A nanobody against an archease domain

The surface this nanobody covers on its target, an archease domain-containing protein from Candidatus Acetothermia bacterium, consists of a helix face, a neighboring strand and nearby loops. All structures and binding effects here are predicted by computer, and none has been measured.

The target's sequence is: MEEIIIQRDEQNRILGLTGRGMEEGSLATTSTLHFLQATISSMTDYLHVTPDFSVGKELHLVVDRSDSHLNREIDAIMETLVIGLKMLAKEYPGDFVVHEATVSIRV

The starting nanobody's sequence is: QVQLVESGGGVVQTGDSLMLSCTVSGHTLSRYTVGWFRQTPRKQREFVAAISSSGDDTIYGNSVKGRFTVSRDNAKNMVYLRMNSLKPEDTAVYFCAVSLFQVYYATRPSFLQYWGQGTQVTVSS

A model of the two together, with the target as the first chain:
């Protein structure tokens, strides 16, 4: 069972994601990795920001929002990724699930 | 932009050894998984070897296992492919490429984000 957890702030902006249960040879894993590669490359090559990430048997990605002028572009890229992952979950309902969690930072 | 440069290709005889080098201009290789691939004009790109960003993990293609060794020197910003016991079947253009993913995923060309231009290796009978 592959599981992706999308992490959002209280304003619904995507902060990042975590994933586990990735398996070599799985079509769901292969598709997830291609979406992630395109997403990360869009940020590094087009926006010139570098997310903090690791991609192995577990996935971790933390979006770099340090330049607030790029938030709209980052949101468009990340929301496209989330839509793609949810489409994969519909294709592989026994093998792949996407959940969302809100991360609260109390001041 | 990330620009990879291979070097060390050439014409050698069957049984010879050769060492290829890969570096990147304007960036450090130390955060990347590095893979080596090879291609002949009529075949798809074949996975040769990959090494993790730390250098602790390596993977080899079945056709080169035991003959080729991938290594890296992060202080020199270099990755190497030592090719021993070369055969005519090893004749190809050799490419280095980098992935942001762990080494486990570096065997598929589609998971490599940046590629070098390649260096020709020709092994005569």
């Amino acid at each position: 069972m592959e599981e992706i957890i999308i992490q959002r702030d209280e304003q619904n902006r995507i902060l990042g994601l975590t994933g586990r249960g990735m398996e070599e040879g799985s079509l769901a894993t292969t598709s997830t990795l291609h979406f992630l590669q395109a997403t990360i490359s869009s940020m590094t090559d087009y926006l010139h920001v570098t997310p903090d990430f690791s991609v192995g048997k577990e996935l971790h990605l933390v979006v770099d929002r340090s330049d607030s002028h790029l938030n709209r572009e980052i949101d468009a890229i990340m929301e496209t990724l989330v839509i793609g992952l949810k489409m994969l979950a519909k294709e592989y309902p026994g093998d792949f699930v996407v959940h969302e969690a809100t991360v609260s930072i109390r001041v | 932009q990330v620009q990879l440069v291979e070097s060390g290709g050439g014409v050698v005889q069957t049984g010879d050894s050769l060492m290829l080098s890969c570096t990147v201009s304007g960036h450090t290789l130390s955060r990347y998984t590095v893979g080596w691939f090879r291609q002949t004009p009529r075949k798809q790109r074949e996975f040769v070897a990959a090494i993790s960003s730390s250098g602790d993990d390596t993977i080899y293609g079945n056709s080169v296992k035991g003959r080729f060794t991938v290594s890296r020197d992060n202080a020199k910003n270099m990755v190497y492919l030592r090719m021993n016991s070369l055969k005519p079947e090893d004749t190809a253009v050799y490419f280095c490429a980098v992935s942001l993913f762990q080494v486990y995923y570096a065997t598929r060309p589609s998971f490599l984000q940046y590629w070098g231009q390649g260096t020709q290796v020709t092994v005569s009978s």

Numbering runs sequentially along each chain and follows no antibody scheme. Every substitution is in the binder, as is every residue named from 99 upward; lower numbers are the target's unless I say otherwise.

At the start, the binder's CDR3 loop makes the contacts. L100 rests on F53, and Q102 pairs backbone to backbone with V55, both on the strand. F101, Y105 and F111 gather around L33 of the helix, while S110 hydrogen-bonds to H34. Each design is compared with the baseline, the best so far.

1. Which way does predicted affinity move with L100→W, Y104→G and F111→L? Upward. L100 touched only F53, whereas the broad tryptophan ring also covers Q37, I40 and S41, plausibly burying more surface. That comes despite losses: G104 gives up tyrosine's hydrogen bond to E24, L111 keeps L33 and H34 but leaves T30, and the hydrogen bonds from R108 to T30 and Y114 to D45 disappear. All three substitutions enter the baseline.

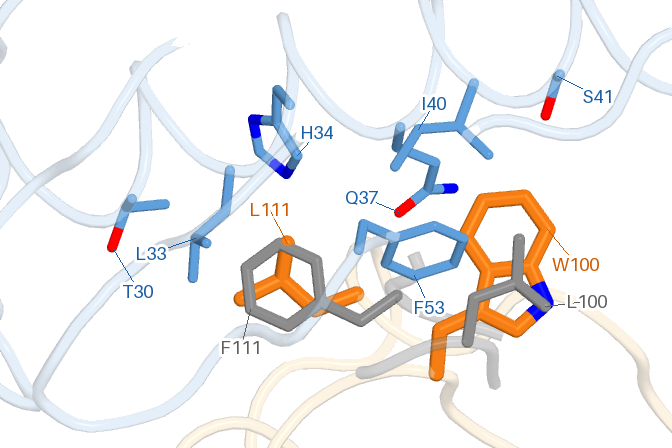
L100→W and F111→L beside L33, Q37, I40 and F53, with old side chains gray, new ones orange and target residues blue. Each close-up shows one of several predicted models, with close polar atoms joined by dashes; a bond that most other predictions lack is treated as absent in the text.

2. True or false: F101→L, G104→K and L111→M would boost predicted affinity. False; it falls sharply, and no reliable bound structure emerges. F101 lay against L33, Q37 and V55, bridging helix and strand, and leucine may be too small for that job. The changes at 104 and 111 could matter too. The baseline stands.

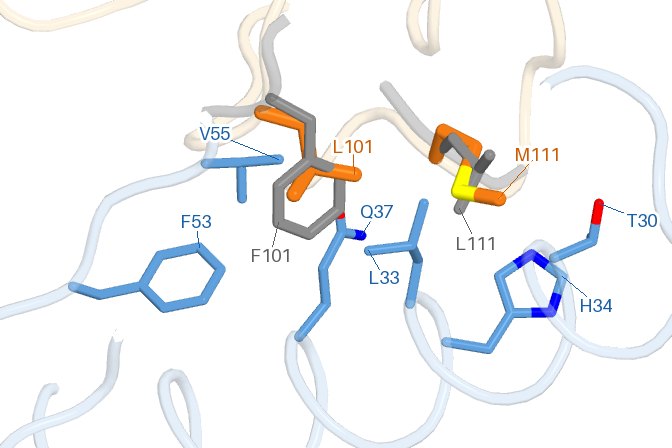
F101→L and L111→M near L33, H34, Q37 and V55.

3. Is the design with W100→F, S110→G and L111→V predicted to bind worse than the baseline? Yes, far worse, and its position on the target is uncertain. Every side chain shrinks: glycine lacks the hydroxyl that serine can offer H34, and the others have less surface to lay on the helix. The losses may add up.

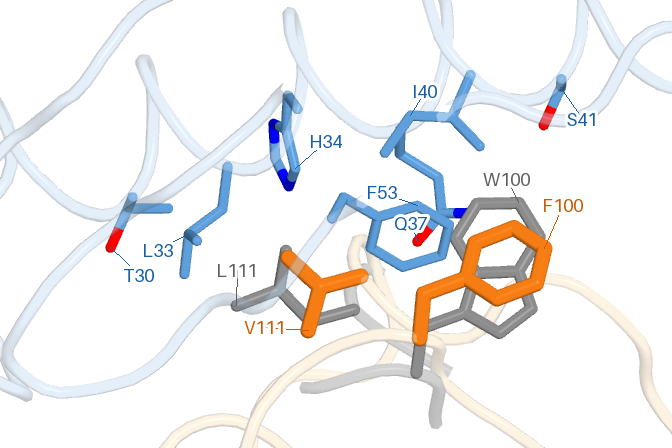
W100→F and L111→V with L33, H34, I40 and F53.

4. So if I introduce F101→M, S110→D and L111→A, does predicted binding go down? Yes, steeply, leaving no trustworthy complex to inspect. F101 and L111 both covered L33. A flexible chain and a lone methyl group probably shield it less well, while aspartate brings a charge to the site beside H34.

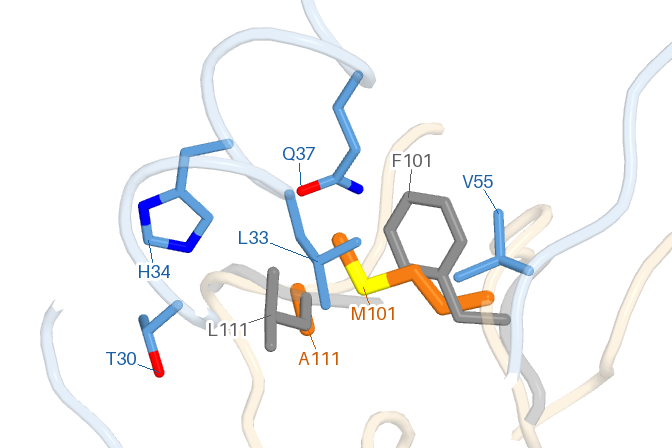
F101→M and L111→A around L33, Q37 and V55.

5. If you tried Y105→T, S110→G and L111→E, what would you anticipate? A large predicted decline, with no clear binding arrangement. The Y105 ring lay across E24, T29, L33 and G56, a span threonine is unlikely to match. Glutamate also puts a charge where leucine met the nonpolar L33, which is usually costly.

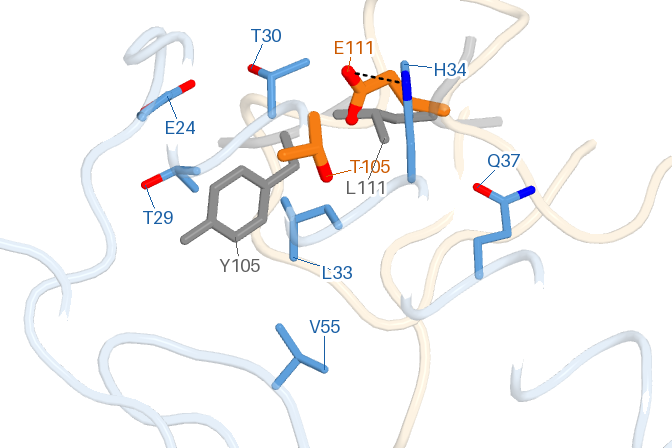
Y105→T and L111→E among E24, T29, L33 and H34.

6. Hypothetically, would F101→A, G104→P and Y105→F make binding worse or better? Worse, by the prediction. A101 loses L33 and Q37 and only grazes V55. P104 leans on E24, and F105 stays on L33 and reaches E23 but leaves G56. W100 slips off S41, though Y114 regains its bond to D45. The space vacated at 101 is a likely cost, and the baseline stays.

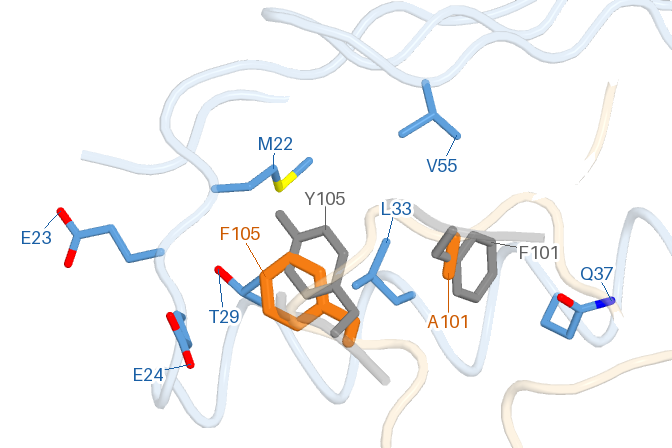
Y105→F and F101→A next to E24, L33, Q37 and V55.

7. In which direction do Y105→F, T107→R and L112→M send the computed affinity? Up. Without its hydroxyl, residue 105 loses the hydrogen bond to the G56 backbone, but the ring keeps its packing and adds M22, a suitably nonpolar partner. Position 107 has no lasting contact before or after, 112 still only brushes Q37, and Q113 loses a hydrogen bond to Q37. The contacts cannot apportion the gain, and all three substitutions carry forward.

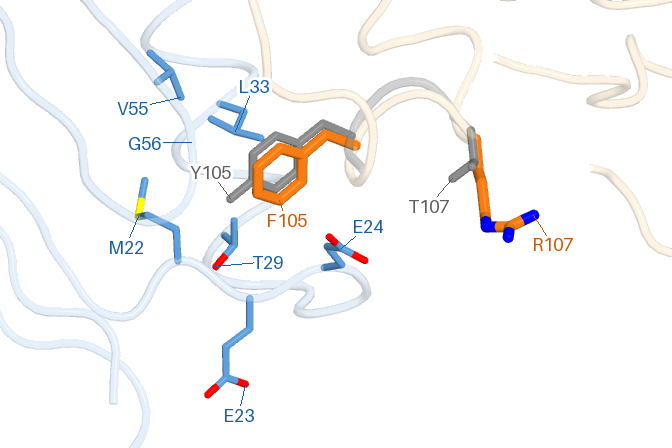
Y105→F and T107→R with M22, E24, L33 and G56.

8. True or false: the binder's L29→F, with Q102→A and R108→N, would raise predicted affinity. True, it rises. A102 drops glutamine's contact with G56 but keeps the bond to V55, which needs only backbone atoms. N108 largely withdraws from T30, L111 leaves H34, and the binder's residue 29, in CDR1, has no settled contact in either form. These changes do not explain the improvement, although R107 now forms a salt bridge with E24. This design becomes the baseline.

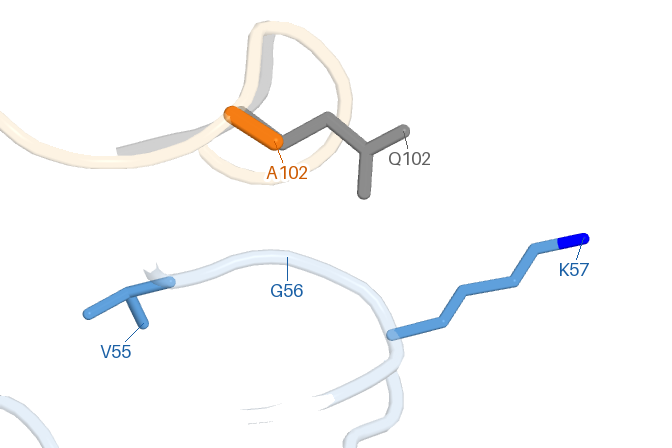
Q102→A alongside V55, G56 and K57.

9. Does the design with N108→D, S110→R and L111→I bind worse in the prediction? Yes, much worse, and it cannot be placed reliably. Little S110 hydrogen-bonded to H34 and, through a backbone bond, to Q37, so arginine may crowd the helix. Isoleucine is leucine's size but branches closer to the backbone, which could alter the fit against L33.

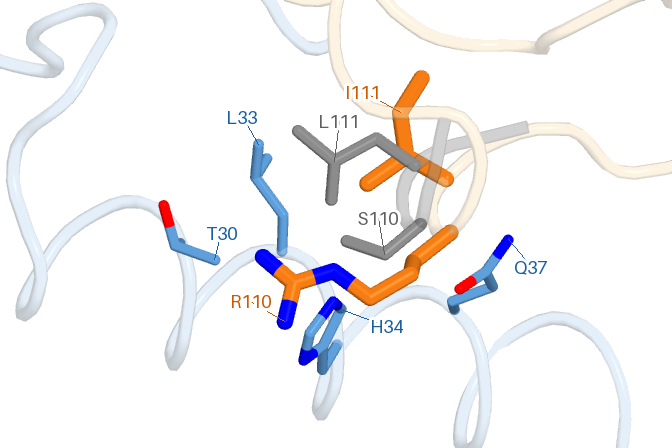
L111→I and S110→R facing T30, L33, H34 and Q37.

10. If I put in R107→Y, N108→Y and Y114→E, does modelled binding drop? Yes, heavily, and no dependable structure results. Tyrosine cannot reproduce the charge pairing of R107 with E24. N108 hardly met T30, nor Y114 D45, but a bulky ring at the first and an acid near an acid at the second may both be unwelcome.

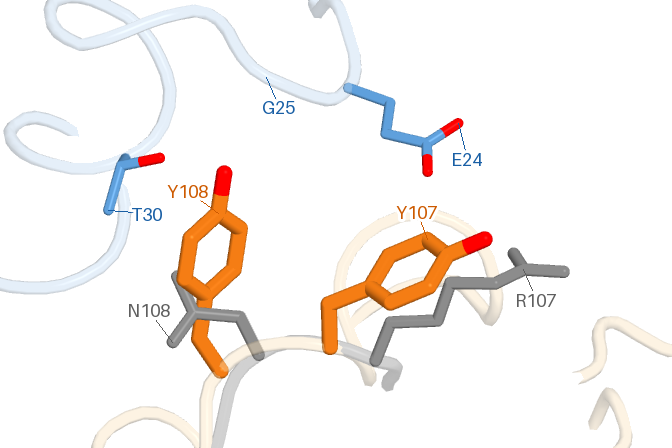
N108→Y and R107→Y near E24, G25 and T30.

11. What would you expect from F105→Y, R107→H and L111→Y? A large decline in predicted binding. Y105 recovers the G56 hydrogen bond but loses M22. H107 trades the E24 salt bridge for a hydrogen bond and packing, and Y111 adds H34 and a hydrogen bond to T30. New hydrogen bonds need not pay, perhaps because polar groups must shed water to make them.

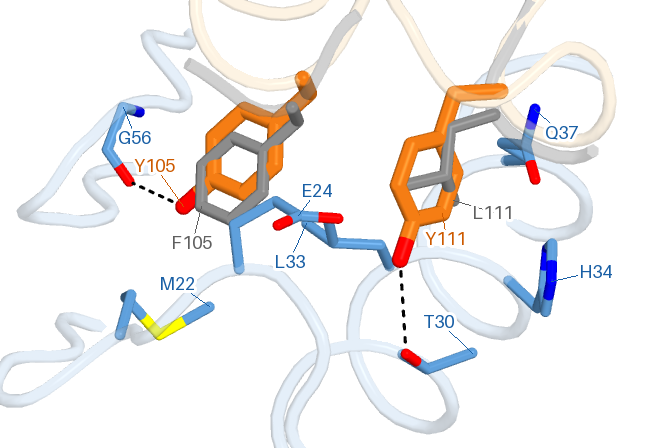
F105→Y and L111→Y with M22, T30, L33 and G56.

12. Suppose we make F101→M, A102→D and Q113→N: is predicted binding better or worse? Far worse. Yet M101 touches the same residues as phenylalanine, D102 keeps the V55 bond and adds G56, and N113 remains marginal at Q37. S110 exchanges its backbone bond to Q37 for one to H34. The contacts leave so large a drop unexplained; a looser fit at 101 or a partly buried charge at 102 is possible.

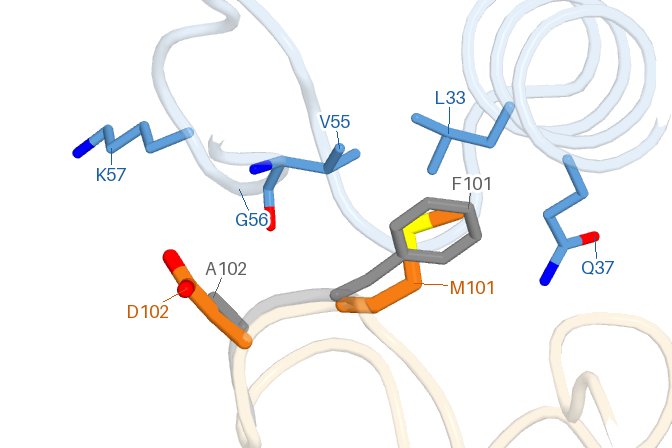
F101→M and A102→D beside L33, Q37, V55 and G56.

13. Where does predicted affinity go with G104→S, F105→L and L111→Y? Far down, with no credible placement on the target. Leucine probably cannot cover the patch that F105 spanned from M22 to L33. Tyrosine adds bulk at 111, and serine may restrict a backbone that glycine left free to bend.

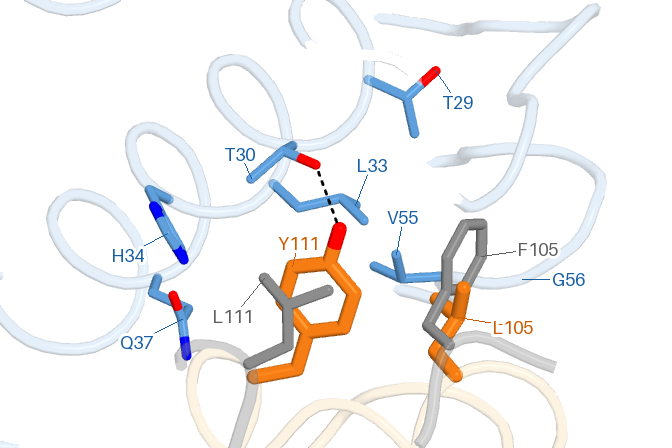
F105→L and L111→Y around T29, L33, H34 and G56.

14. True or false: F101→R, F105→W and L111→A would strengthen modelled binding. False; it weakens greatly, and the complex is too uncertain to read. All three original side chains packed on L33. Giving that leucine a charged neighbor, a larger ring and a much smaller partner at once probably disrupts the nonpolar cluster.

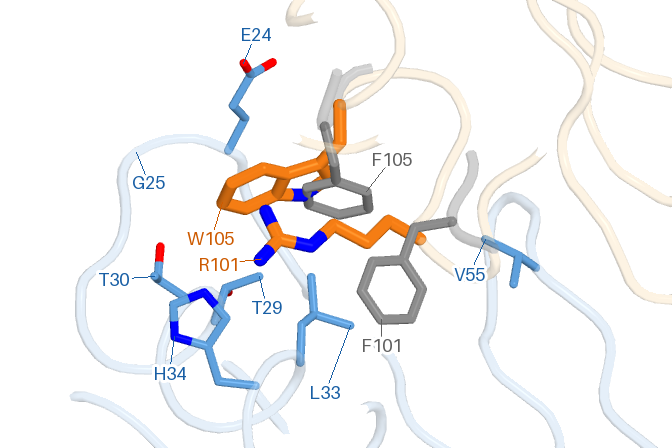
F105→W and F101→R near E24, T29, L33 and V55.

15. Is the design with the binder's R31→F, G104→R and R107→G predicted to be worse? Yes, worse. The binder's F31 gains a contact with F53. R104 takes over the E24 salt bridge that G107 abandons and hydrogen-bonds to the backbones of M22 and G56, while F105 loses M22. The added contacts do not account for a decline; moving the glycine may change the loop's preferred shape.

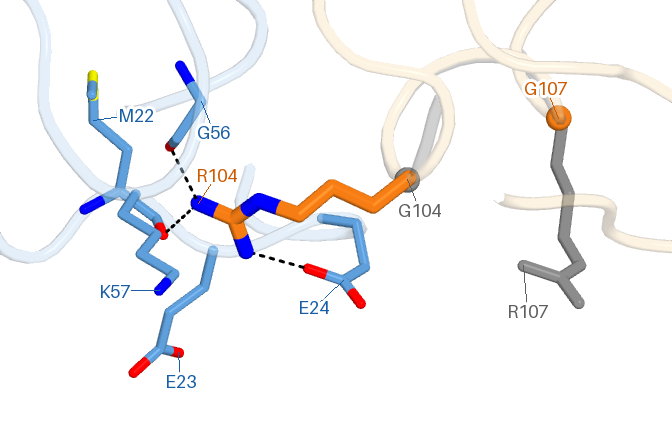
G104→R and R107→G with M22, E24 and G56.

16. And if I introduce F101→V, F105→S and R107→Y, does binding fall? Yes, the predicted drop is large, and no convincing complex forms in the model. Both rings on L33 give way to small side chains, and E24 loses its positive partner. Any of these losses could contribute.

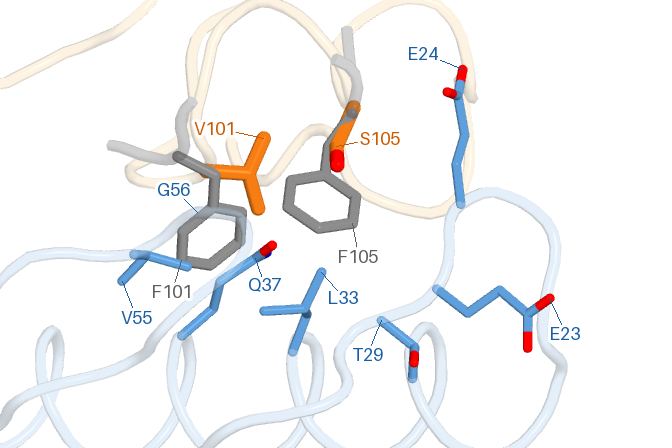
F105→S and F101→V among E24, L33, Q37 and V55.

17. What outcome would you anticipate for F101→L, G104→P and L111→V? A steep predicted decline, with the binding arrangement unresolved. Leucine and valine are as nonpolar as one could ask beside L33, but each is smaller than the residue it replaces, so shape may matter as well. Proline also stiffens the loop.

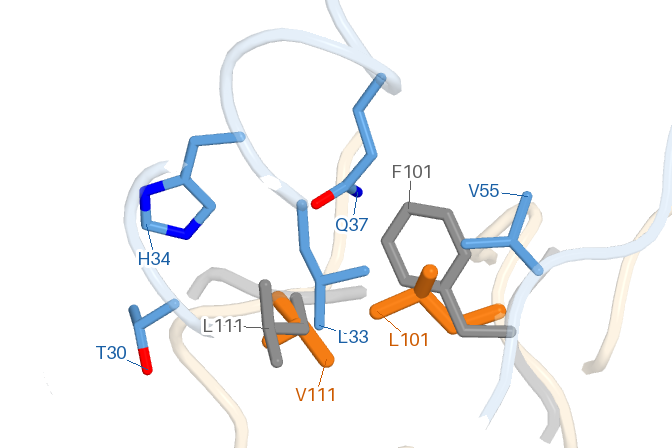
F101→L and L111→V next to L33, H34, Q37 and V55.

18. Would F101→V, S110→N and L111→V leave the binder worse off or better? Much worse off, as computed. V101 keeps L33 but loses Q37 and V55, so it no longer bridges helix and strand. N110 retains only a backbone bond to H34. V111 adds T30 and a backbone bond to Q37, and S99 also bonds to Q37, but these gains apparently fail to compensate.

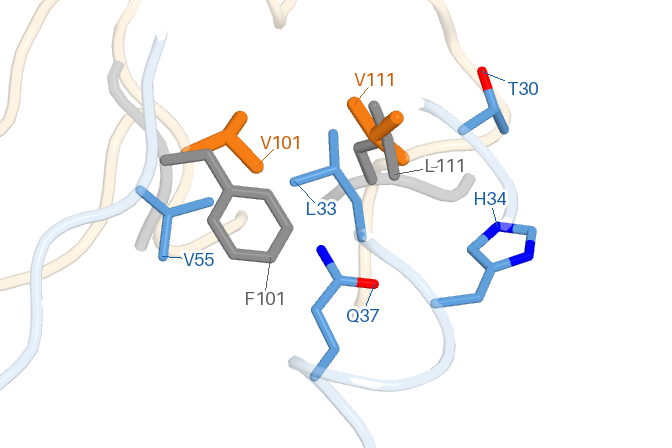
L111→V and F101→V with T30, L33, Q37 and V55.

The best design overall is design 8, which includes the substitutions of designs 1 and 7. It is predicted to bind far better than the starting nanobody, and its interface is modelled with confidence.

Its sequence is: QVQLVESGGGVVQTGDSLMLSCTVSGHTFSRYTVGWFRQTPRKQREFVAAISSSGDDTIYGNSVKGRFTVSRDNAKNMVYLRMNSLKPEDTAVYFCAVSWFAVGFARNPSLMQYWGQGTQVTVSS

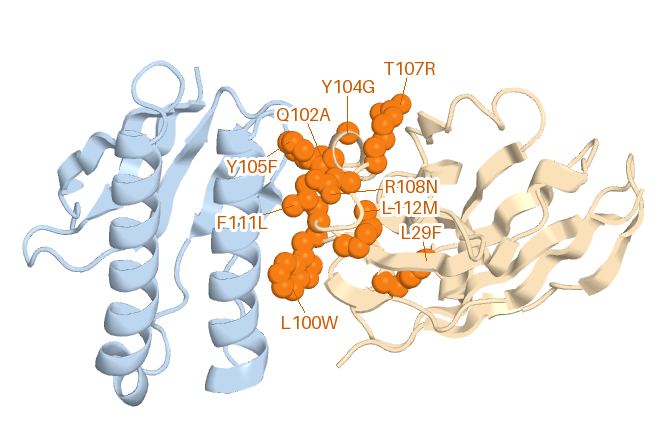
The whole final complex, with the target pale blue, the binder pale orange and side chains that differ from the start as orange spheres.

So what does this target want? Substitutions always came in groups, so each preference is an inference. The predictions favor a nonpolar cluster around L33: F101 reaching across to V55, F105 extending to M22, and L111 against the helix. Beside it, they favor a broad ring, W100, over Q37, I40, S41 and F53.

At the edges, they favor a small, uncharged residue at 102 whose backbone pairs with V55, glycine at 104, a positive R107 for E24, and a small polar S110 for H34 and Q37. They disfavor designs that shrink the rings, place charges against L33, or replace F101 or L111 even with similar residues. Extra hydrogen bonds are no assurance of better predicted binding when the nonpolar packing changes to make room for them.